User: The target is a cupin from an Acidobacteriota bacterium.

Target sequence: MMSRKIVAGSRALIAQVYLKQGALVPLHAHESEQLTYVLQGSLRVVVDGEEAIVRAGEVVHIPSGIAHQAEALADTLELDVFSPVREDWLVDRLDGDG

Starting minibinder: MKKFSFDEDNGDLEKALLLALKFLAKAMKSDDVSDEDLEELVEALIKLVELMASGGPDEDDIRETAEELEEVMEKIEEEEEN

This is the structural model for those sequences.
């Protein structure tokens, strides 16, 4: 359903994420503010109860701590930028100090 | 929630953000771009995000950040051409 490539600096984490059509990112929130840039496909996002369709060529900004969810309406390639770094993505994803 | 589009008339910081994100996405797919240069691009993006969060940077800050971003993107483009 989903795959990721992650690049992390000292102040931000960037992920390229591929979602198959119908993939659901369930409602959640995190301290990091987020920019989500859709490269291909489209997402239905709900941010603080407000729905928007984010298509290829569009970016959505999700403020720190605001609950959001997303559904891939097609096979979707997106770039996510998080600031500050989402430590949970580094630890939970790559368990073991590699 | 704020949504930005390349098809809209955006302010200077929003334009720079959109261009840098598009460029980063392309660079992440390339085998020719080093992780080191990708990290450098990320650092320039962090500076831009910090400016957007500051709530009204002056024209000199905007210009300096845009120039830094352009320099990094040109460096990466040269790597991809070679």
């Amino acid at each position: 359903m989903m795959s990721r490539k992650i690049v992390a600096g000292s102040r931000a984490l960037i992920a390229q994420v591929y979602l198959k059509q119908g993939a659901l990112v369930p409602l959640h929130a995190h301290e990091s503010e987020q920019l989500t840039y859709v490269l291909q496909g489209s997402l239905r996002v709900v941010v603080d109860g407000e729905e928007a369709i984010v298509r290829a060529g569009e970016v959505v900004h999700i403020p720190s701590g605001i609950a959001h969810q997303a559904e891939a309406l097609a096979d979707t390639l997106e770039l996510d930028v998080f600031s500050p770094v989402r430590e949970d993505w580094l630890v939970d994803r790559l368990d073991g100090d590699g | 929630m704020k949504k930005f589009s390349f098809d809209e008339d955006n302010g200077d910081l929003e334009k720079a953000l959109l261009l840098a994100l598009k460029f980063l996405a392309k660079a992440m797919k390339s085998d020719d771009v080093s992780d080191e240069d990708l990290e450098e691009l990320v650092e320039a993006l962090i500076k831009l995000v910090e400016l957007m969060a500051s709530g009204g940077p002056d024209e000199d800050d905007i210009r300096e950040t845009a120039e830094e971003l352009e320099e990094v993107m040109e460096k990466i483009e040269e790597e991809e051409e070679n």

Model: Every structure and binding effect described here is a computational prediction, not a measurement.

User: L24, in the binder's first helix, has no reliably modelled contacts. Does the L24R mutant retain less affinity than the starting baseline?

Model: Yes, it is predicted to retain less. Neither design docks convincingly, so contacts cannot explain why.

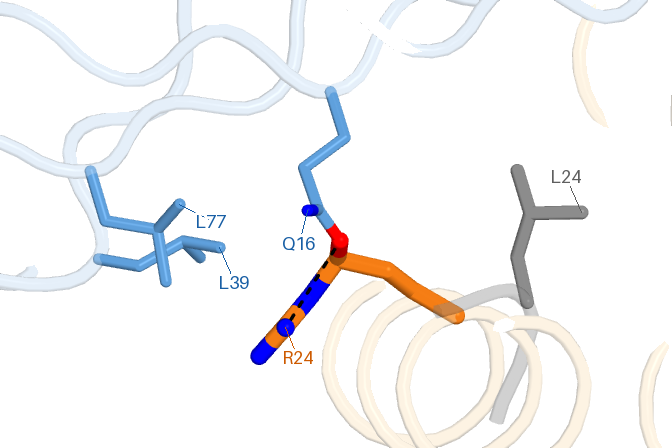
L24R overlaid near target Q16, L39 and L77, with the old side chain gray, the new one orange and target residues blue. Here and below, any dashes link polar atoms that lie close in one sampled model; the text counts only contacts that most of the models share.

User: M1V, S5D, M28Q and V42Y change a loop residue at each of two sites and one residue in each of the first two helices, none with known partners. Which way does affinity shift?

Model: Downward, by prediction. The placement remains uncertain, and no single edit can be blamed.

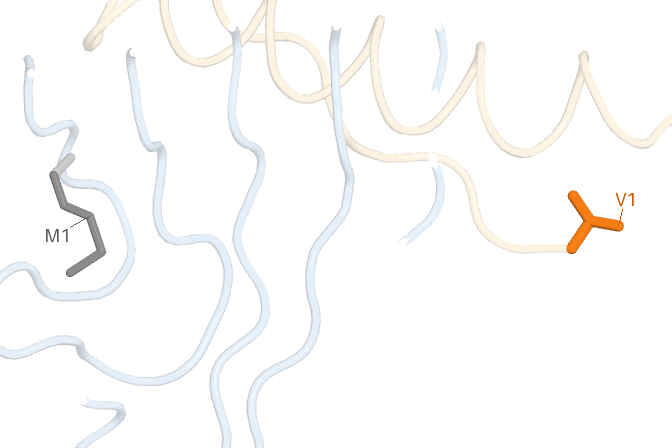
M1V overlaid, with no target residue near enough to draw.

User: L18P and I46A alter helices 1 and 2, again without established contacts. Is binding increased, decreased or unchanged?

Model: Predicted binding is decreased, still without a dependable pose. Proline may disrupt helix 1, though I46A could also contribute.

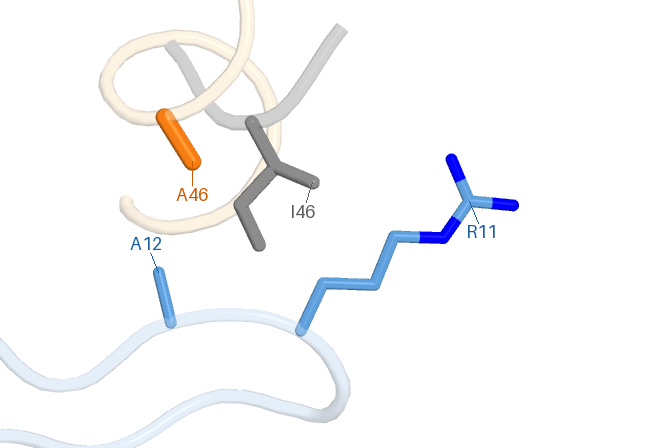
I46A near target R11 and A12.

User: F4, on the binder's strand, has no known partner. Is F4I likely to hurt the interaction?

Model: No, the predicted interaction stays about the same, and the baseline stands. I4 does form a backbone hydrogen bond with target V59, suggesting strand pairing.

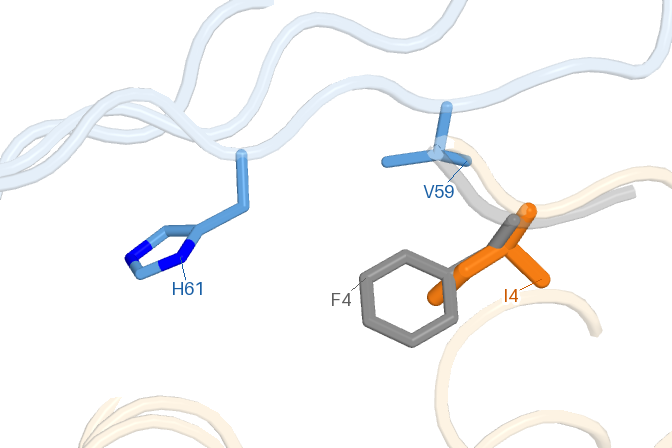
F4I beside target V59 and H61.

User: K3R, S5M and L21P change the strand, the following loop and helix 1, where contacts are undefined. Do they improve or spoil binding?

Model: They spoil it in the prediction. No reliable complex emerges, and a helical proline is again a suspect.

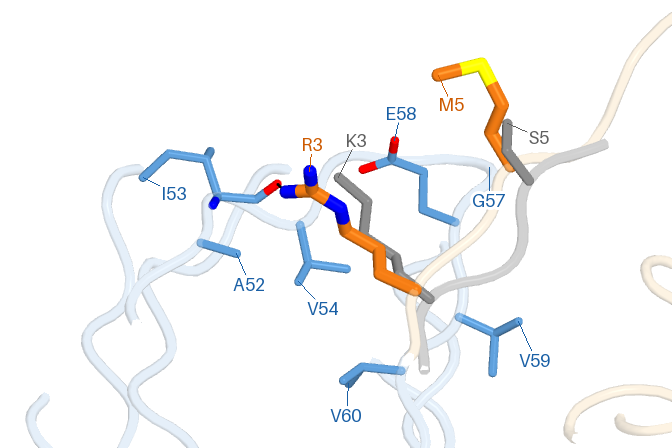
K3R and S5M near target I53, V54, E58 and V59.

User: F4I returns with K22A in helix 1 and E50R in helix 2, none of the old residues having clear contacts. Do they raise, lower or preserve binding?

Model: They raise predicted binding, making this the baseline. I4 pairs with and rests against target V59, A22 grazes target Y37, and R50 forms a salt bridge with target E33, which glutamate would repel. F4I alone was neutral, so the other edits or the combination probably matter.

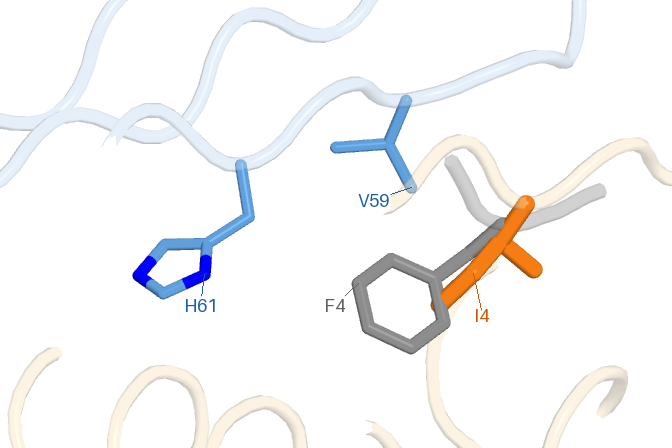
F4I next to target V59 and H61.

User: Next come I4A, E39N, E40P and E43D. Binder I4 pairs with target V59, E39 and E43 form salt bridges with target R11, and E40 has no lasting contact. Does this mutant retain less affinity?

Model: Yes, less is predicted, and the docking becomes unreliable. Weaker attraction to R11, a proline in helix 2 or the smaller strand residue could each be responsible.

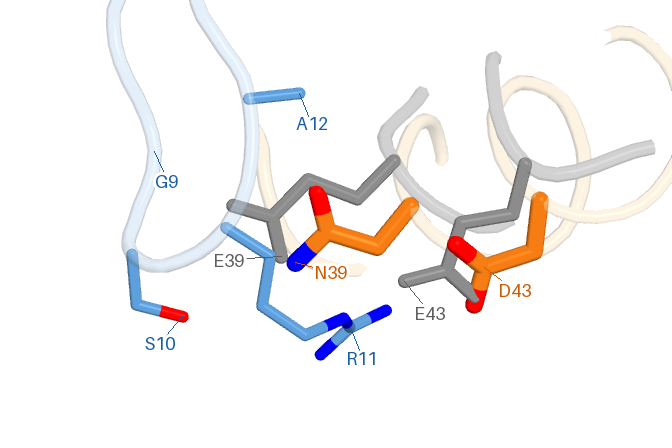
E39N and E43D overlaid near target G9, S10, R11 and A12.

User: Binder I4 and L18 touch target V59, L24 touches target I14 and L79, and M28 lies against target V7 and I14 through Q16. Which way do I4V, L18F, L24M and M28L shift affinity?

Model: Predicted affinity drops, and the pose is no longer trustworthy. All four remain hydrophobic, so shape probably matters here too.

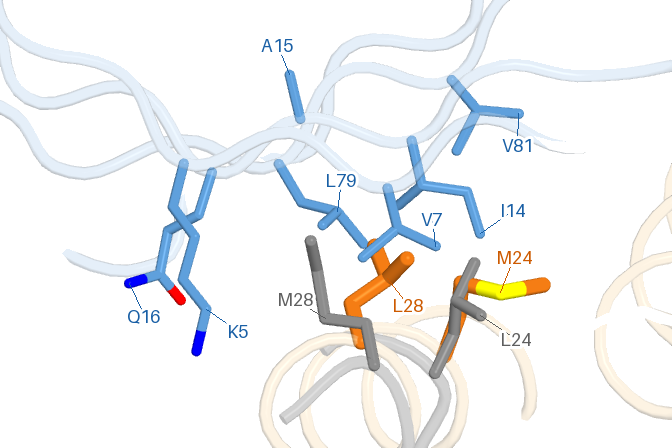
M28L and L24M overlaid near target V7, I14, Q16 and L79.

User: L21 in helix 1 contacts target Y37 and V59. How would you classify the effect of L21M on binding?

Model: Increased, by prediction, and it joins the baseline. M21 keeps both partners and reaches target L35. Its longer, flexible side chain likely fits this nonpolar patch better.

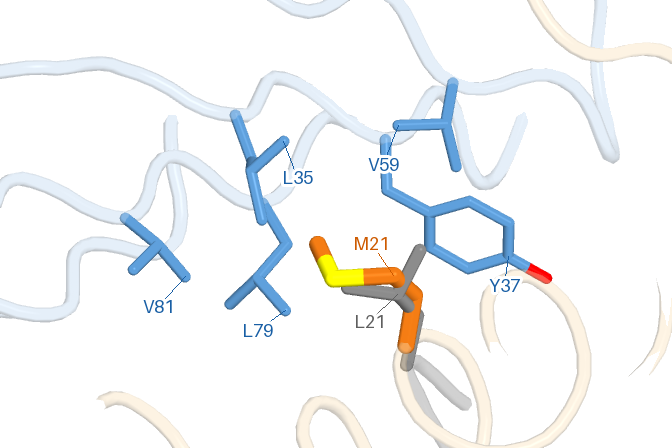
L21M among target L35, Y37 and V59.

User: Binder M1 lies on target V47, E50, A52 and V60, D7 sits near the like-charged target E58, and I46 touches target E33 and L35. Are M1F, D7A and I46V likely to hurt?

Model: Yes, they are predicted to hurt. F1 keeps its partners and A7 removes the repulsion, but V46 touches only target S83, and binder E39 loses its salt bridge to target R11. Looser seating of helix 2 may be the cause.

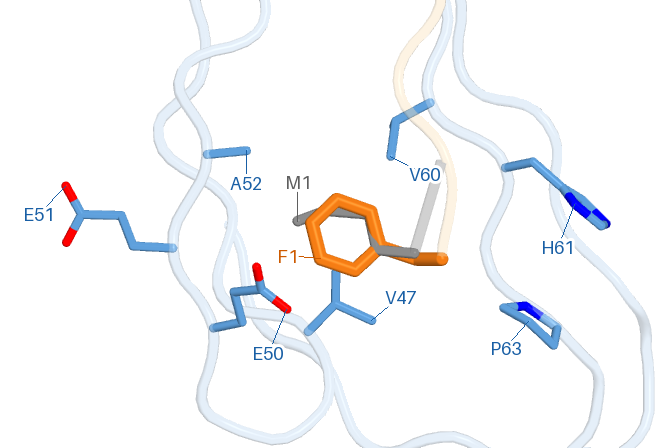
M1F beside target V47, E50, A52 and V60.

User: M28 in helix 1 covers target I14, A15, Q16 and L79. Does M28H improve or spoil binding?

Model: It badly spoils predicted binding, leaving no dependable pose. A rigid, polar ring probably suits this largely nonpolar surface poorly.

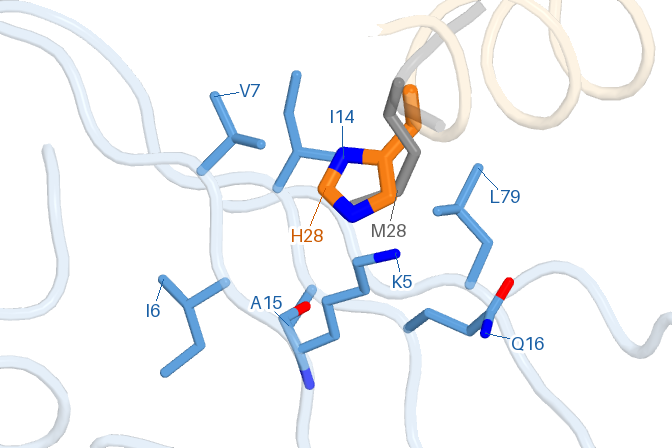
M28H overlaid near target I14, A15, Q16 and L79.

User: The binder's loop residue F6 rests on target G57. Does F6Y raise, lower or preserve binding?

Model: It roughly preserves predicted binding and is not kept. Y6 only brushes G57, suggesting a peripheral position.

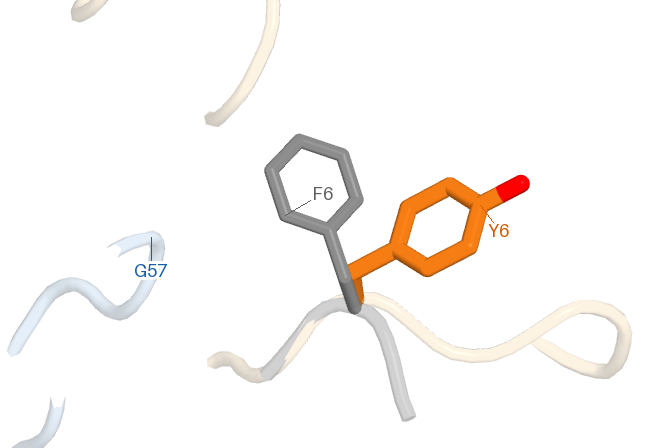
F6Y beside target G57.

User: D35 in helix 2 just skims target V7 and A8. Does the D35L mutant retain less affinity than the baseline?

Model: No, it is predicted to hold more and becomes the baseline. Binder L35 settles against target A8 and G9, which offer no charged partner for aspartate and likely favor a hydrophobic neighbor.

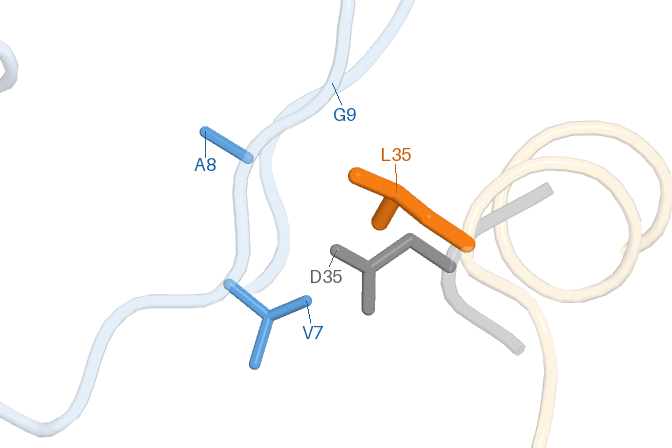
D35L near target V7, A8 and G9.

User: V49 in helix 2 sits against target L35 and H61. In which direction does V49R move affinity?

Model: Sharply downward in the prediction, with no reliable docking. A long, charged side chain probably cannot fit where the small valine sits.

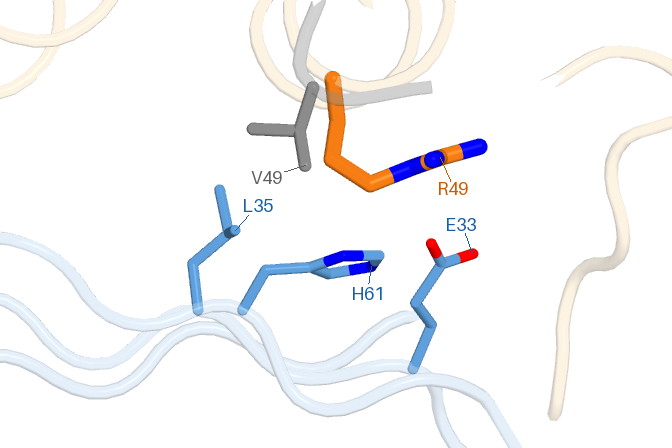
V49R overlaid near target E33, L35 and H61.

User: Binder F6 now only grazes target G57, and K29 in helix 1 grazes target Q16. With F6D and K29Q, is binding increased, decreased or unchanged?

Model: Predicted binding is increased, and both carry forward. D6 has no persistent contact, while Q29 hydrogen-bonds to target K5 and Q16. A neutral amide plausibly suits K5 better than another lysine, though neither edit is tested alone.

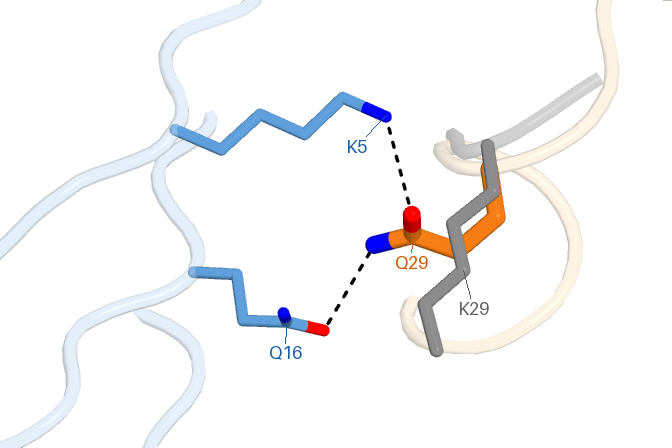
K29Q beside target K5 and Q16.

User: Binder K3 hydrogen-bonds to the backbone of target I53 and forms a salt bridge with target E58. Binder E39 bonds to the backbone of target S10 through A12 and pairs with R11's charge. Are K3V and E39L likely to hurt?

Model: Yes, the prediction is weaker binding. V3 touches target V54, E58 and V60, and L39 touches target G9, A12 and I14, but this packing apparently cannot replace the lost polar bonds.

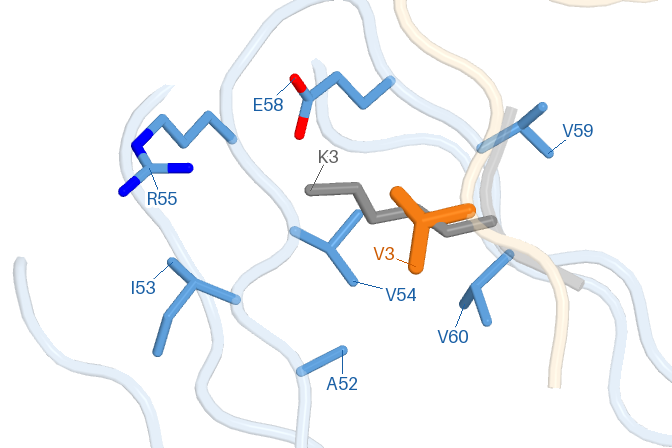
K3V near target I53, V54, E58 and V60.

User: Binder K2 pairs with the backbone of target H61, S5 touches target E58, L17 has no steady partner, and I46 touches target E33 and L35. Do K2F, S5R, L17V and I46L improve or spoil binding?

Model: They greatly improve predicted binding and all enter the baseline. F2 keeps the pairing and also lies against H61, R5 still touches E58, V17 stays off the target, and L46 adds target Q34 and S83. Broader packing by F2 and L46 is a plausible reason, but the credit cannot be divided.

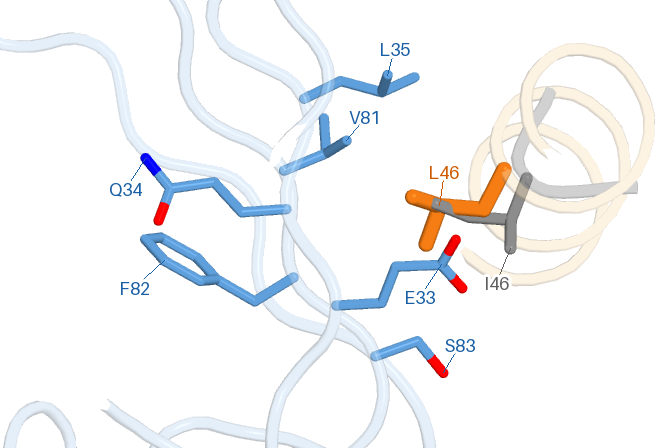
I46L among target E33, Q34, L35 and S83.

User: Binder M1 now contacts target V47, E50, E51, A52 and V60, with a backbone hydrogen bond to E50. Does M1Y raise, lower or preserve binding?

Model: It lowers predicted binding steeply. Y1 loses E51 and the hydrogen bond, perhaps because a bulky ring seats less well than flexible methionine.

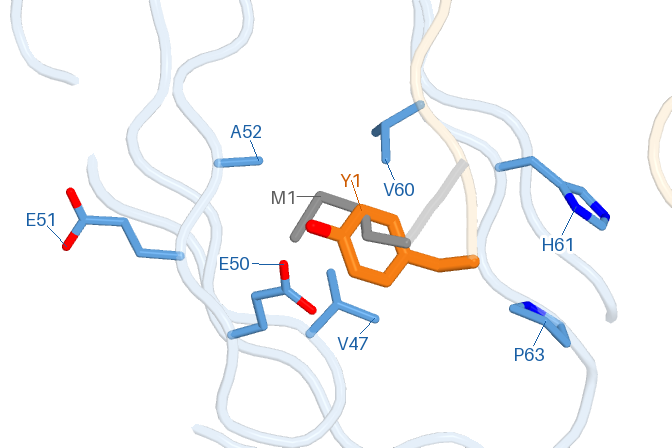
M1Y beside target V47, E50, E51, A52 and V60.

User: Which design is best overall, and what does this target want from a binder?

Model: The best is the baseline that adds K2F, S5R, L17V and I46L to F4I, K22A, E50R, L21M, D35L, F6D and K29Q. It has a confident modelled interface and is predicted to bind far better than the start.

Final sequence: MFKIRDDEDNGDLEKAVLLAMAFLAKAMQSDDVSLEDLEELVEALLKLVRLMASGGPDEDDIRETAEELEEVMEKIEEEEEN

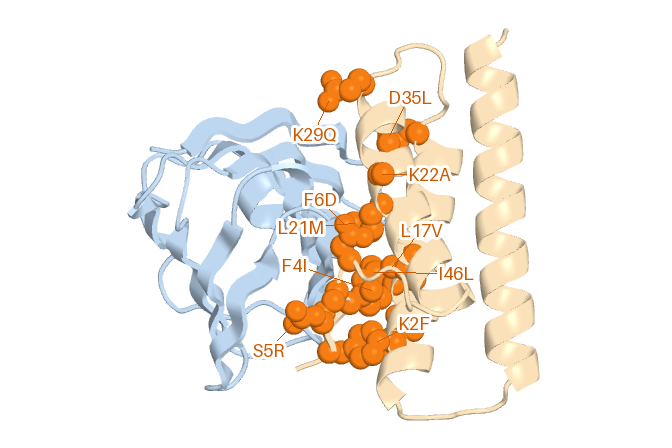
The final complex, with the target pale blue, the binder pale orange and side chains changed from the start as orange spheres.

The predictions favor a binder strand whose F2 and I4 pair with the backbone of target H61 and V59, preceded by a flexible M1. They also favor closely fitted hydrophobic side chains on two helices: M21 on target L35 and Y37, M28 on target I14 through Q16, leucine at 35 on target A8 and G9, and a small V49 by target H61. Leucines at 24 and 46 extend that surface.

Around it, the favored design has matched polar partners: K3 for target E58, Q29 for target K5 and Q16, E39 and E43 for target R11, and R50 for target E33, although these are supported only by combined edits.

The predictions most clearly disfavor tyrosine at binder position 1, histidine at 28 and arginine at 49. Arginine at 24 also fares worse, as does every mutant that puts proline in a helix or gives up E39.